Substitutions in a minibinder against a CheX-like protein

The target was a chemotaxis phosphatase CheX-like domain-containing protein from Paenibacillus.

Target sequence: MKHIEANHLNTVLAGIEKVLVTHLGTTFRAGVPSIEQPYVNTENVSVMVGMTGDLRGEIILSMDDEVLKGIVSTMFGFRVDVMDDMGWSAFSEFGNWVGAACCTAFHEQELNTNITPPVIHEGKGSLRTSSKFVSIPVYTGELTIMAHISLGE

Starting minibinder: MKIEEIELTRSGDRMRLKIKFDGQTFRMFAPVDQKDLFIEALEREPKLANGSKFDLEEVKKVLQ

Folding the sequences together gives this model.
């Protein structure tokens, strides 16, 4: 059985924390992790960031529309009620921030990684993966982001 | 195959690729001169649970 290493999981959580706390000025608390089979259930919106190099796999951040608009509103400094191309572009950059923060944290551990361009998915459903995922709720205030992580050497 | 819509649009200094597929929407952004990054991203996992895959040749035609 292939296990996601606790160090890789903790490093990704640190990257997410840096984005939420440092870039967005909010709070971070990780909930209880669970192991997902080859299907990951998504909320209405997800951003998927691939990782390559010394570690390979993906990081998926899934959320409902309220959380999405909250992130984008925070990035803009004003309330966003309806998503447009600027809003979606900002959400793509949120994915890039998370991926970059994770790569920086891995580099500090002598693991050289890169990210692929984020893919934004809209639609509640299930995503199939070739590997098992660890799923962790990430709380920021009263809002929840589901982090789905599959990384290995 | 059920690609319903493929849109490639310039948004400032970025290109946006939007794909509607099987009632779902996928969006990606890349620098204006690096559209090849869209294919790299679309070849990533995970895939839709029903086993459906994009017809990447149709996407590649739009990117040309």
């Amino acid at each position: 059985m292939k296990h996601i290493e606790a160090n890789h999981l903790n490093t990704v959580l640190a990257g997410i924390e840096k984005v939420l706390v440092t870039h967005l000025g909010t709070t971070f608390r990780a909930g209880v992790p669970s192991i997902e089979q080859p299907y990951v259930n998504t909320e209405n919106v997800s951003v998927m960031v691939g990782m390559t190099g010394d570690l390979r796999g993906e990081i998926i951040l899934s959320m409902d529309d309220e959380v999405l608009k909250g992130i984008v509103s925070t990035m803009f400094g004003f309330r966003v009620d309806v998503m447009d191309d600027m809003g979606w572009s900002a959400f793509s950059e949120f994915g890039n921030w998370v991926g970059a923060a994770c790569c920086t944290a891995f580099h500090e551990q002598e693991l050289n990684t890169n990210i692929t361009p984020p893919v934004i998915h809209e639609g509640k459903g299930s995503l199939r993966t070739s590997s098992k995922f660890v799923s962790i709720p990430v709380y920021t205030g009263e809002l929840t982001i589901m982090a789905h992580i599959s990384l290995g050497e | 195959m059920k690609i319903e819509e493929i849109e490639l649009t310039r948004s400032g200094d970025r290109m946006r690729l939007k794909i509607k597929f099987d009632g779902q929407t996928f969006r990606m952004f890349a620098p204006v001169d690096q559209k090849d990054l869209f294919i790299e991203a679309l070849e990533r996992e995970p895939k839709l649970a029903n086993g459906s895959k994009f017809d990447l040749e149709e996407v590649k035609k739009v990117l040309q």

All structures and binding outcomes here came from computational prediction, not measurement.

The first round tried R14D. Arg14, on the binder's second strand, formed a salt bridge with target Glu93. The substitution was predicted to leave affinity about as it was. Asp14 made no lasting contact, which suggested that the bridge was dispensable. The starting sequence remained the working design.

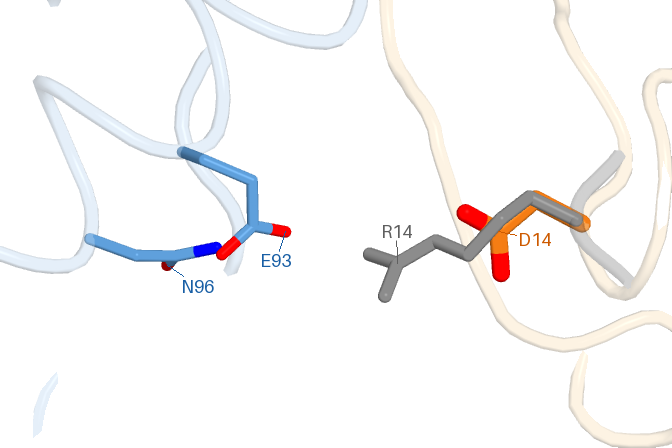
R14D near target Glu93 and Asn96, with the old side chain gray, the new one orange and target residues blue. Only one of the repeated predictions is pictured each time, with dashes for its possible hydrogen bonds; the text goes by what most predictions agree on, which may be fewer bonds.

Next came T25A, on the third strand, where Thr25 hydrogen-bonded backbone to backbone with target Glu122. The predicted hold on the target was looser. Ala25 kept that bond, though binder Glu40 left target Thr116. Alanine favors strands less than threonine does and may have supported the pairing less well.

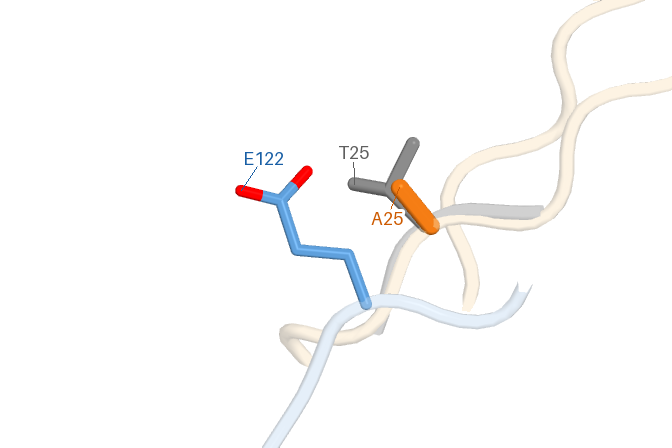
T25A beside target Glu122.

A49T altered a loop alanine that lay against target Ser126 and paired with its backbone. With it applied, binding was expected to persist about unchanged. Thr49 had no stable contact, and binder Glu40 and Pro46 left target Thr116 and Thr129, respectively. Why these losses cost so little was unclear.

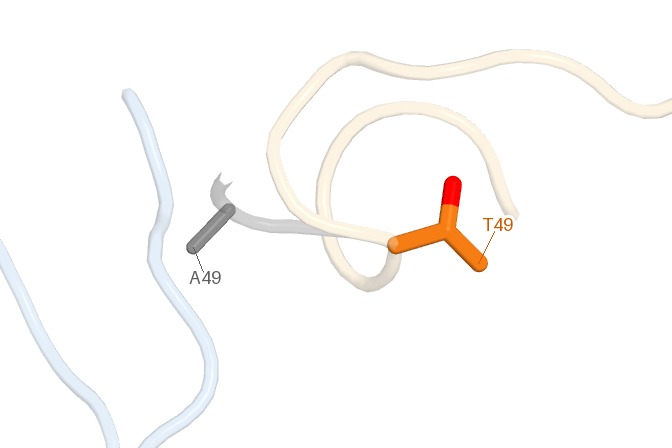
A49T, with the old binder laid onto the new pose.

T25E returned to the threonine paired with target Glu122. Once it was made, the modelled interaction was severely undermined. No reliable bound arrangement emerged. The new negative charge may have repelled Glu122, and glutamate is also a poorer strand former than threonine.

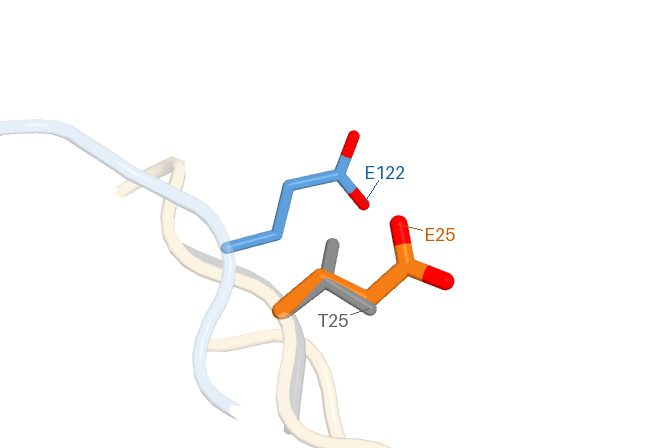
T25E beside target Glu122, with the variant laid onto the earlier design's pose.

R27Y/N50S changed two sites. Arg27, on the third strand, rested on target Trp88, paired with the Ile120 backbone and formed a salt bridge with Glu122; the binder's loop residue Asn50 grazed target Arg128. Predicted affinity fell sharply. The binder could not be placed with confidence. Losing the arginine's bridge was a plausible cause, but the substitutions were not separated.

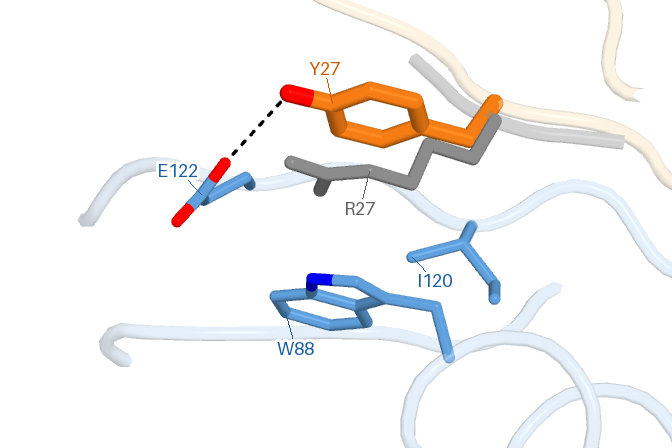
R27Y with target Trp88, Ile120 and Glu122.

T25V placed valine opposite target Glu122. The computed hold was neither tighter nor looser. The backbone bond survived, although Glu40 and Pro46 of the binder lost target Thr116 and Thr129. Valine shares threonine's branching at the beta carbon, which alanine and glutamate lack, so this strand-favoring shape seemed to matter more than the hydroxyl.

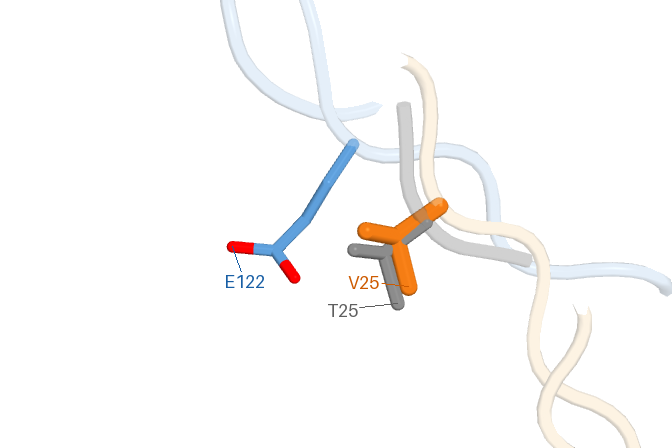
T25V beside target Glu122.

A49D revisited the alanine lying against target Ser126. Contact with the target was expected to strengthen. Asp49 kept the Ser126 interactions, packed against target Tyr39 and hydrogen-bonded to it through its own backbone. This added anchoring apparently outweighed binder Pro46 leaving target Glu58 and Thr129. The variant became the working design.

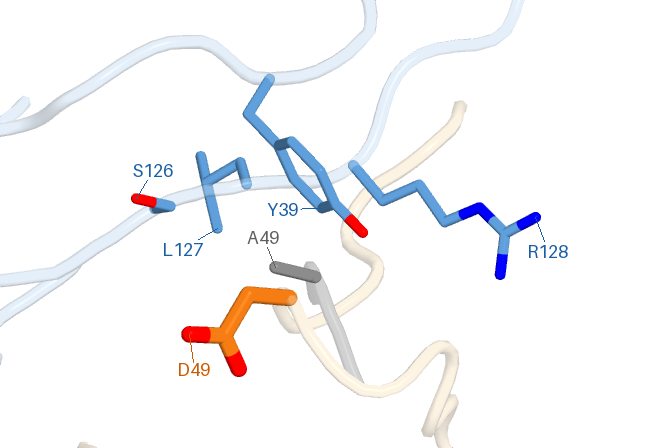
A49D among target Tyr39, Ser126, Leu127 and Arg128.

L48M replaced a loop leucine that only brushed target Ser126, Leu127 and Arg128. The modelled interaction was undermined. Met48 of the binder brushed these and His121 too, and binder Pro46 gained target Glu58 and Leu127. However, binder Phe26 left the target's Met48, and Asp49 lost its bond to target Tyr39. The more flexible side chain may have unsettled the loop.

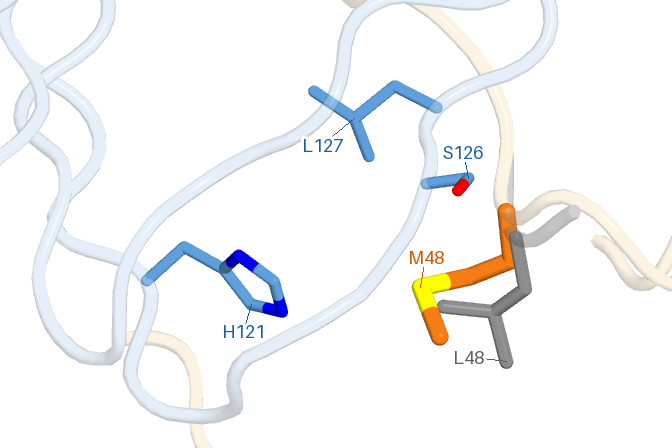
L48M near target His121, Ser126 and Leu127.

N50V/G51D altered binder Asn50, then without a consistent contact, and Gly51, which skimmed target Arg128. The pair weakened predicted affinity. Neither new residue engaged the target. Binder Leu48 gained target Leu127, but Asp49 lost target Tyr39 and its packing on Ser126, and binder Arg44 approached the like-charged target Arg56. Asparagine and glycine both suit tight turns, so either replacement might have distorted the loop.

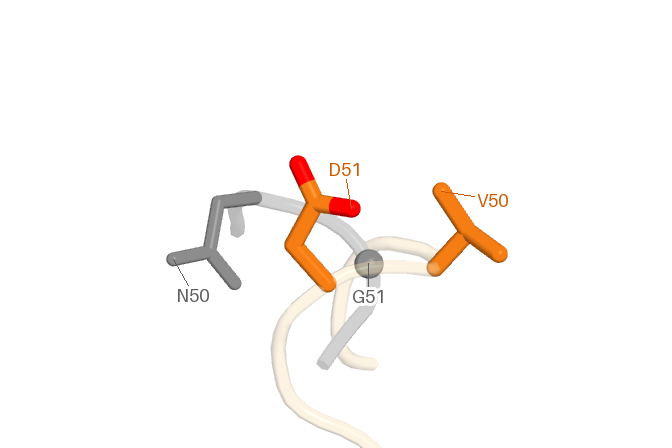
N50V/G51D, with the old binder laid onto the new pose.

Q24V changed a third-strand glutamine that lay on target His121 and hydrogen-bonded to it. The predicted hold was tighter. Val24 only grazed His121 and Glu122, but binder Glu45 took up a hydrogen bond to His121 and settled against target Met48 and Val119. Binder Phe26 left target Met48, and the Asp49 bond to target Tyr39 went. The shorter valine probably made room for Glu45. Q24V joined A49D in the working design.

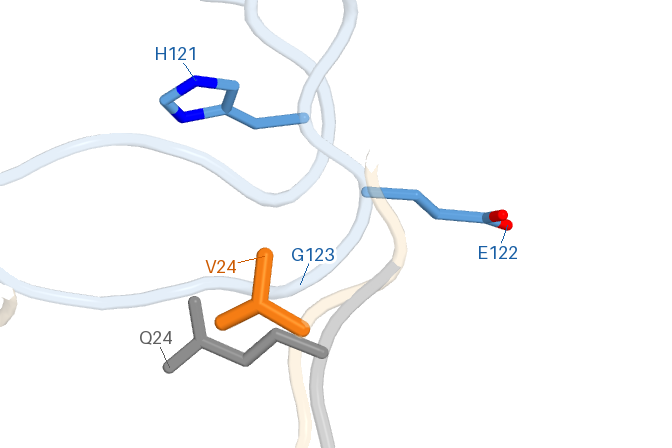
Q24V near target His121, Glu122 and Gly123.

M28Q replaced a third-strand methionine resting on target Val119. Binding was expected to weaken greatly. Gln28 touched both Val119 and Pro117, while binder Arg44 left target Thr116 and Asp49 lost a backbone hydrogen bond to target Arg128. A polar amide was probably ill suited to this nonpolar patch.

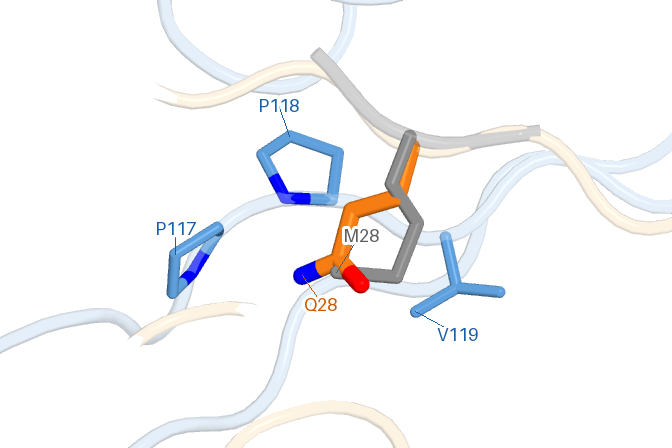
M28Q against target Pro117, Pro118 and Val119.

N50V was then tried alone, with Asn50 now lightly touching target Arg128. The modelled interaction was badly undermined. Val50 made no lasting contact and binder Asp49 lost its bond to Arg128, although Val24 gained packing on target His121. Valine's restricted backbone may have been a poor fit for the loop.

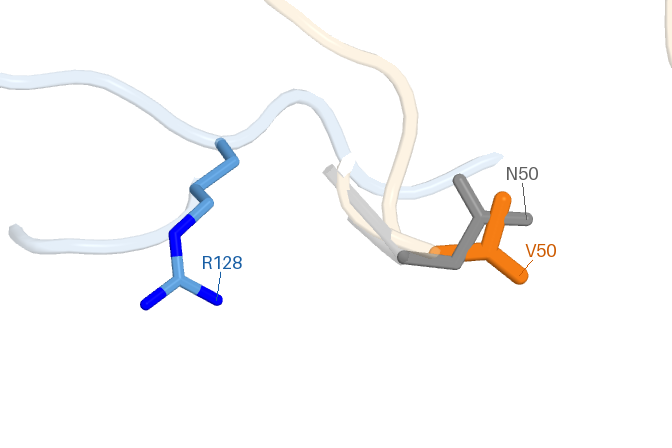
N50V near target Arg128.

S52R changed a loop serine with no regular target contact. It weakened predicted affinity. Arg52 found no partner either, so the contacts did not explain the decline.

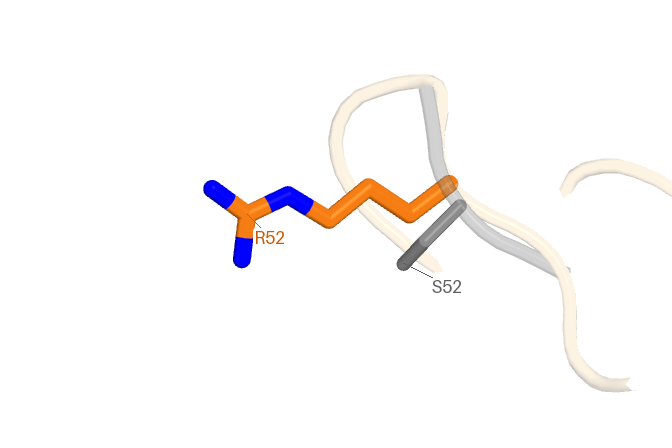
S52R, with no target residue close enough to draw.

F26Y/L42K combined a third-strand site, where Phe26 lay on target Val119 and His121, with a helix site, where Leu42 skimmed Val119. The computed hold was far looser. No dependable complex emerged. A lysine charge beside the nonpolar patch could have been responsible, but this round could not apportion the effect.

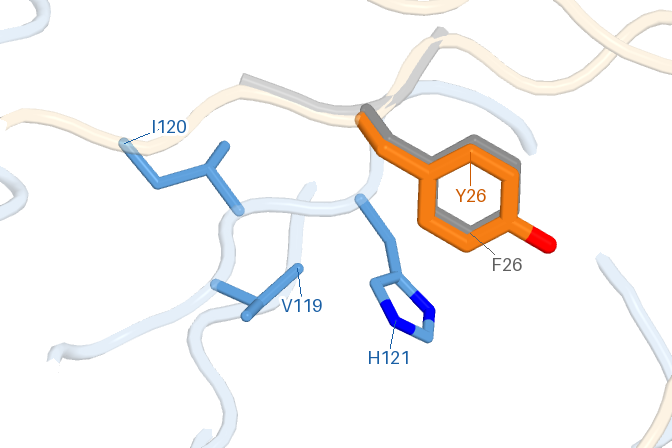
F26Y with target Val119, Ile120 and His121.

E45L replaced the loop glutamate that packed against target Met48, Val119 and His121 and hydrogen-bonded to the histidine. Contact with the target was expected to weaken greatly. Leu45 retained Met48 and Val119 but lost His121, and new packing of binder Val24 on that histidine did not compensate. The site seemed to need a polar tip as well as a carbon stem.

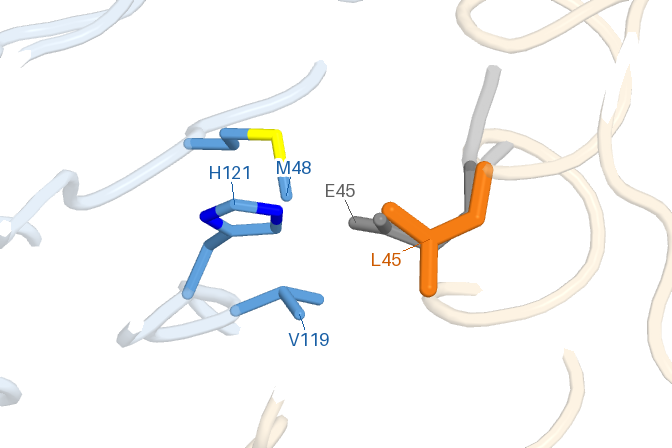
E45L with target Met48, Val119 and His121.

D49S shortened the aspartate that touched target Tyr39 and Ser126 and made backbone hydrogen bonds to Ser126 and Arg128. The modelled interaction was undermined. Ser49 kept only the Ser126 interactions, as the original alanine had, supporting the idea that aspartate helped by extending the loop's reach.

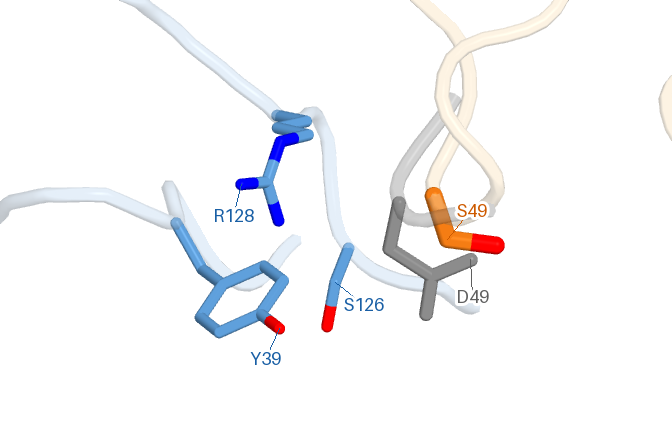
D49S with target Tyr39, Ser126 and Arg128.

G51D was tried alone at the glycine skimming target Arg128. Predicted affinity weakened. Asp51 formed a salt bridge with Arg128 and binder Val24 gained target His121, but Asp49 lost its Arg128 bond and its packing on target Ser126. The bridge may not have repaid the loss of glycine's backbone freedom.

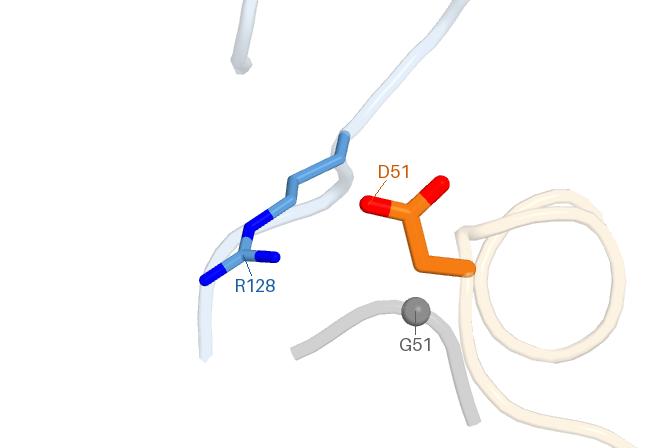
G51D beside target Arg128.

F26Y/F38M paired the substitution of Phe26, lying on target Val119 and His121, with that of Phe38, a helix residue without steady target contact. The predicted hold was tighter. Tyr26 kept both partners, Met38 grazed target Pro117, and binder Met28 now packed on that proline, while binder Ala41 left it and Arg44 left target Thr116. Repacking around Pro117 may have helped, though neither substitution was isolated. Tyrosine was tolerated here, which cast suspicion on L42K in the earlier pair. Both substitutions were kept.

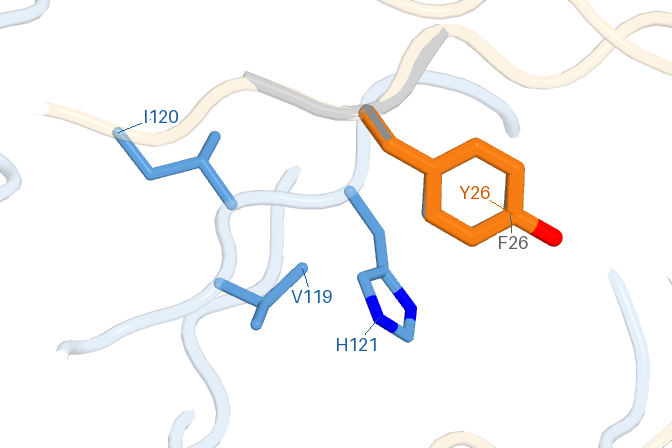
F26Y beside target Val119, Ile120 and His121.

The best design overall carried Q24V/F26Y/F38M/A49D. It had a confidently modelled interface and was predicted to bind far better than the start.

Final sequence: MKIEEIELTRSGDRMRLKIKFDGVTYRMFAPVDQKDLMIEALEREPKLDNGSKFDLEEVKKVLQ

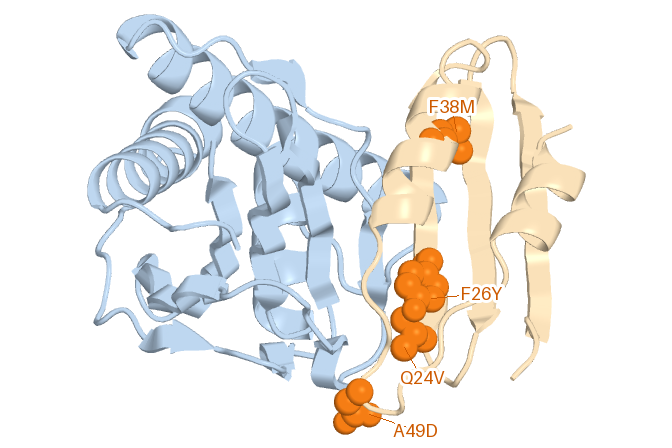
The final complex, with the target pale blue, the binder pale orange and side chains that differ from the start as orange spheres.

Overall, the predictions favored a binder strand paired with the target backbone at Ile120 and Glu122. Along it they preferred valine over glutamine at 24, beta-branched threonine or valine at 25, an aromatic ring at 26 against target Val119 and His121, and nonpolar methionine at 28 over target Pro117 and Val119. Tyr26 was favored in combination with Met38, and binder Arg27 stayed in place to engage target Trp88 and Glu122. Binder Arg16, Phe29, Leu37 and Arg44 met target Asp85, Trp88, Pro117 and Glu58, respectively, but were never varied.

In the binder's loop, the predictions favored Glu45 hydrogen-bonding to target His121 and Asp49 reaching target Tyr39, Ser126 and Arg128, with Leu48, Asn50, Gly51 and Ser52 left alone. They disfavored alanine or glutamate at 25, a polar amide at 28, leucine at 45 and possibly a charge at 42. A salt bridge alone was a poor guide: removing the one at binder position 14 made little predicted difference, and adding one at 51 came with weaker predicted binding.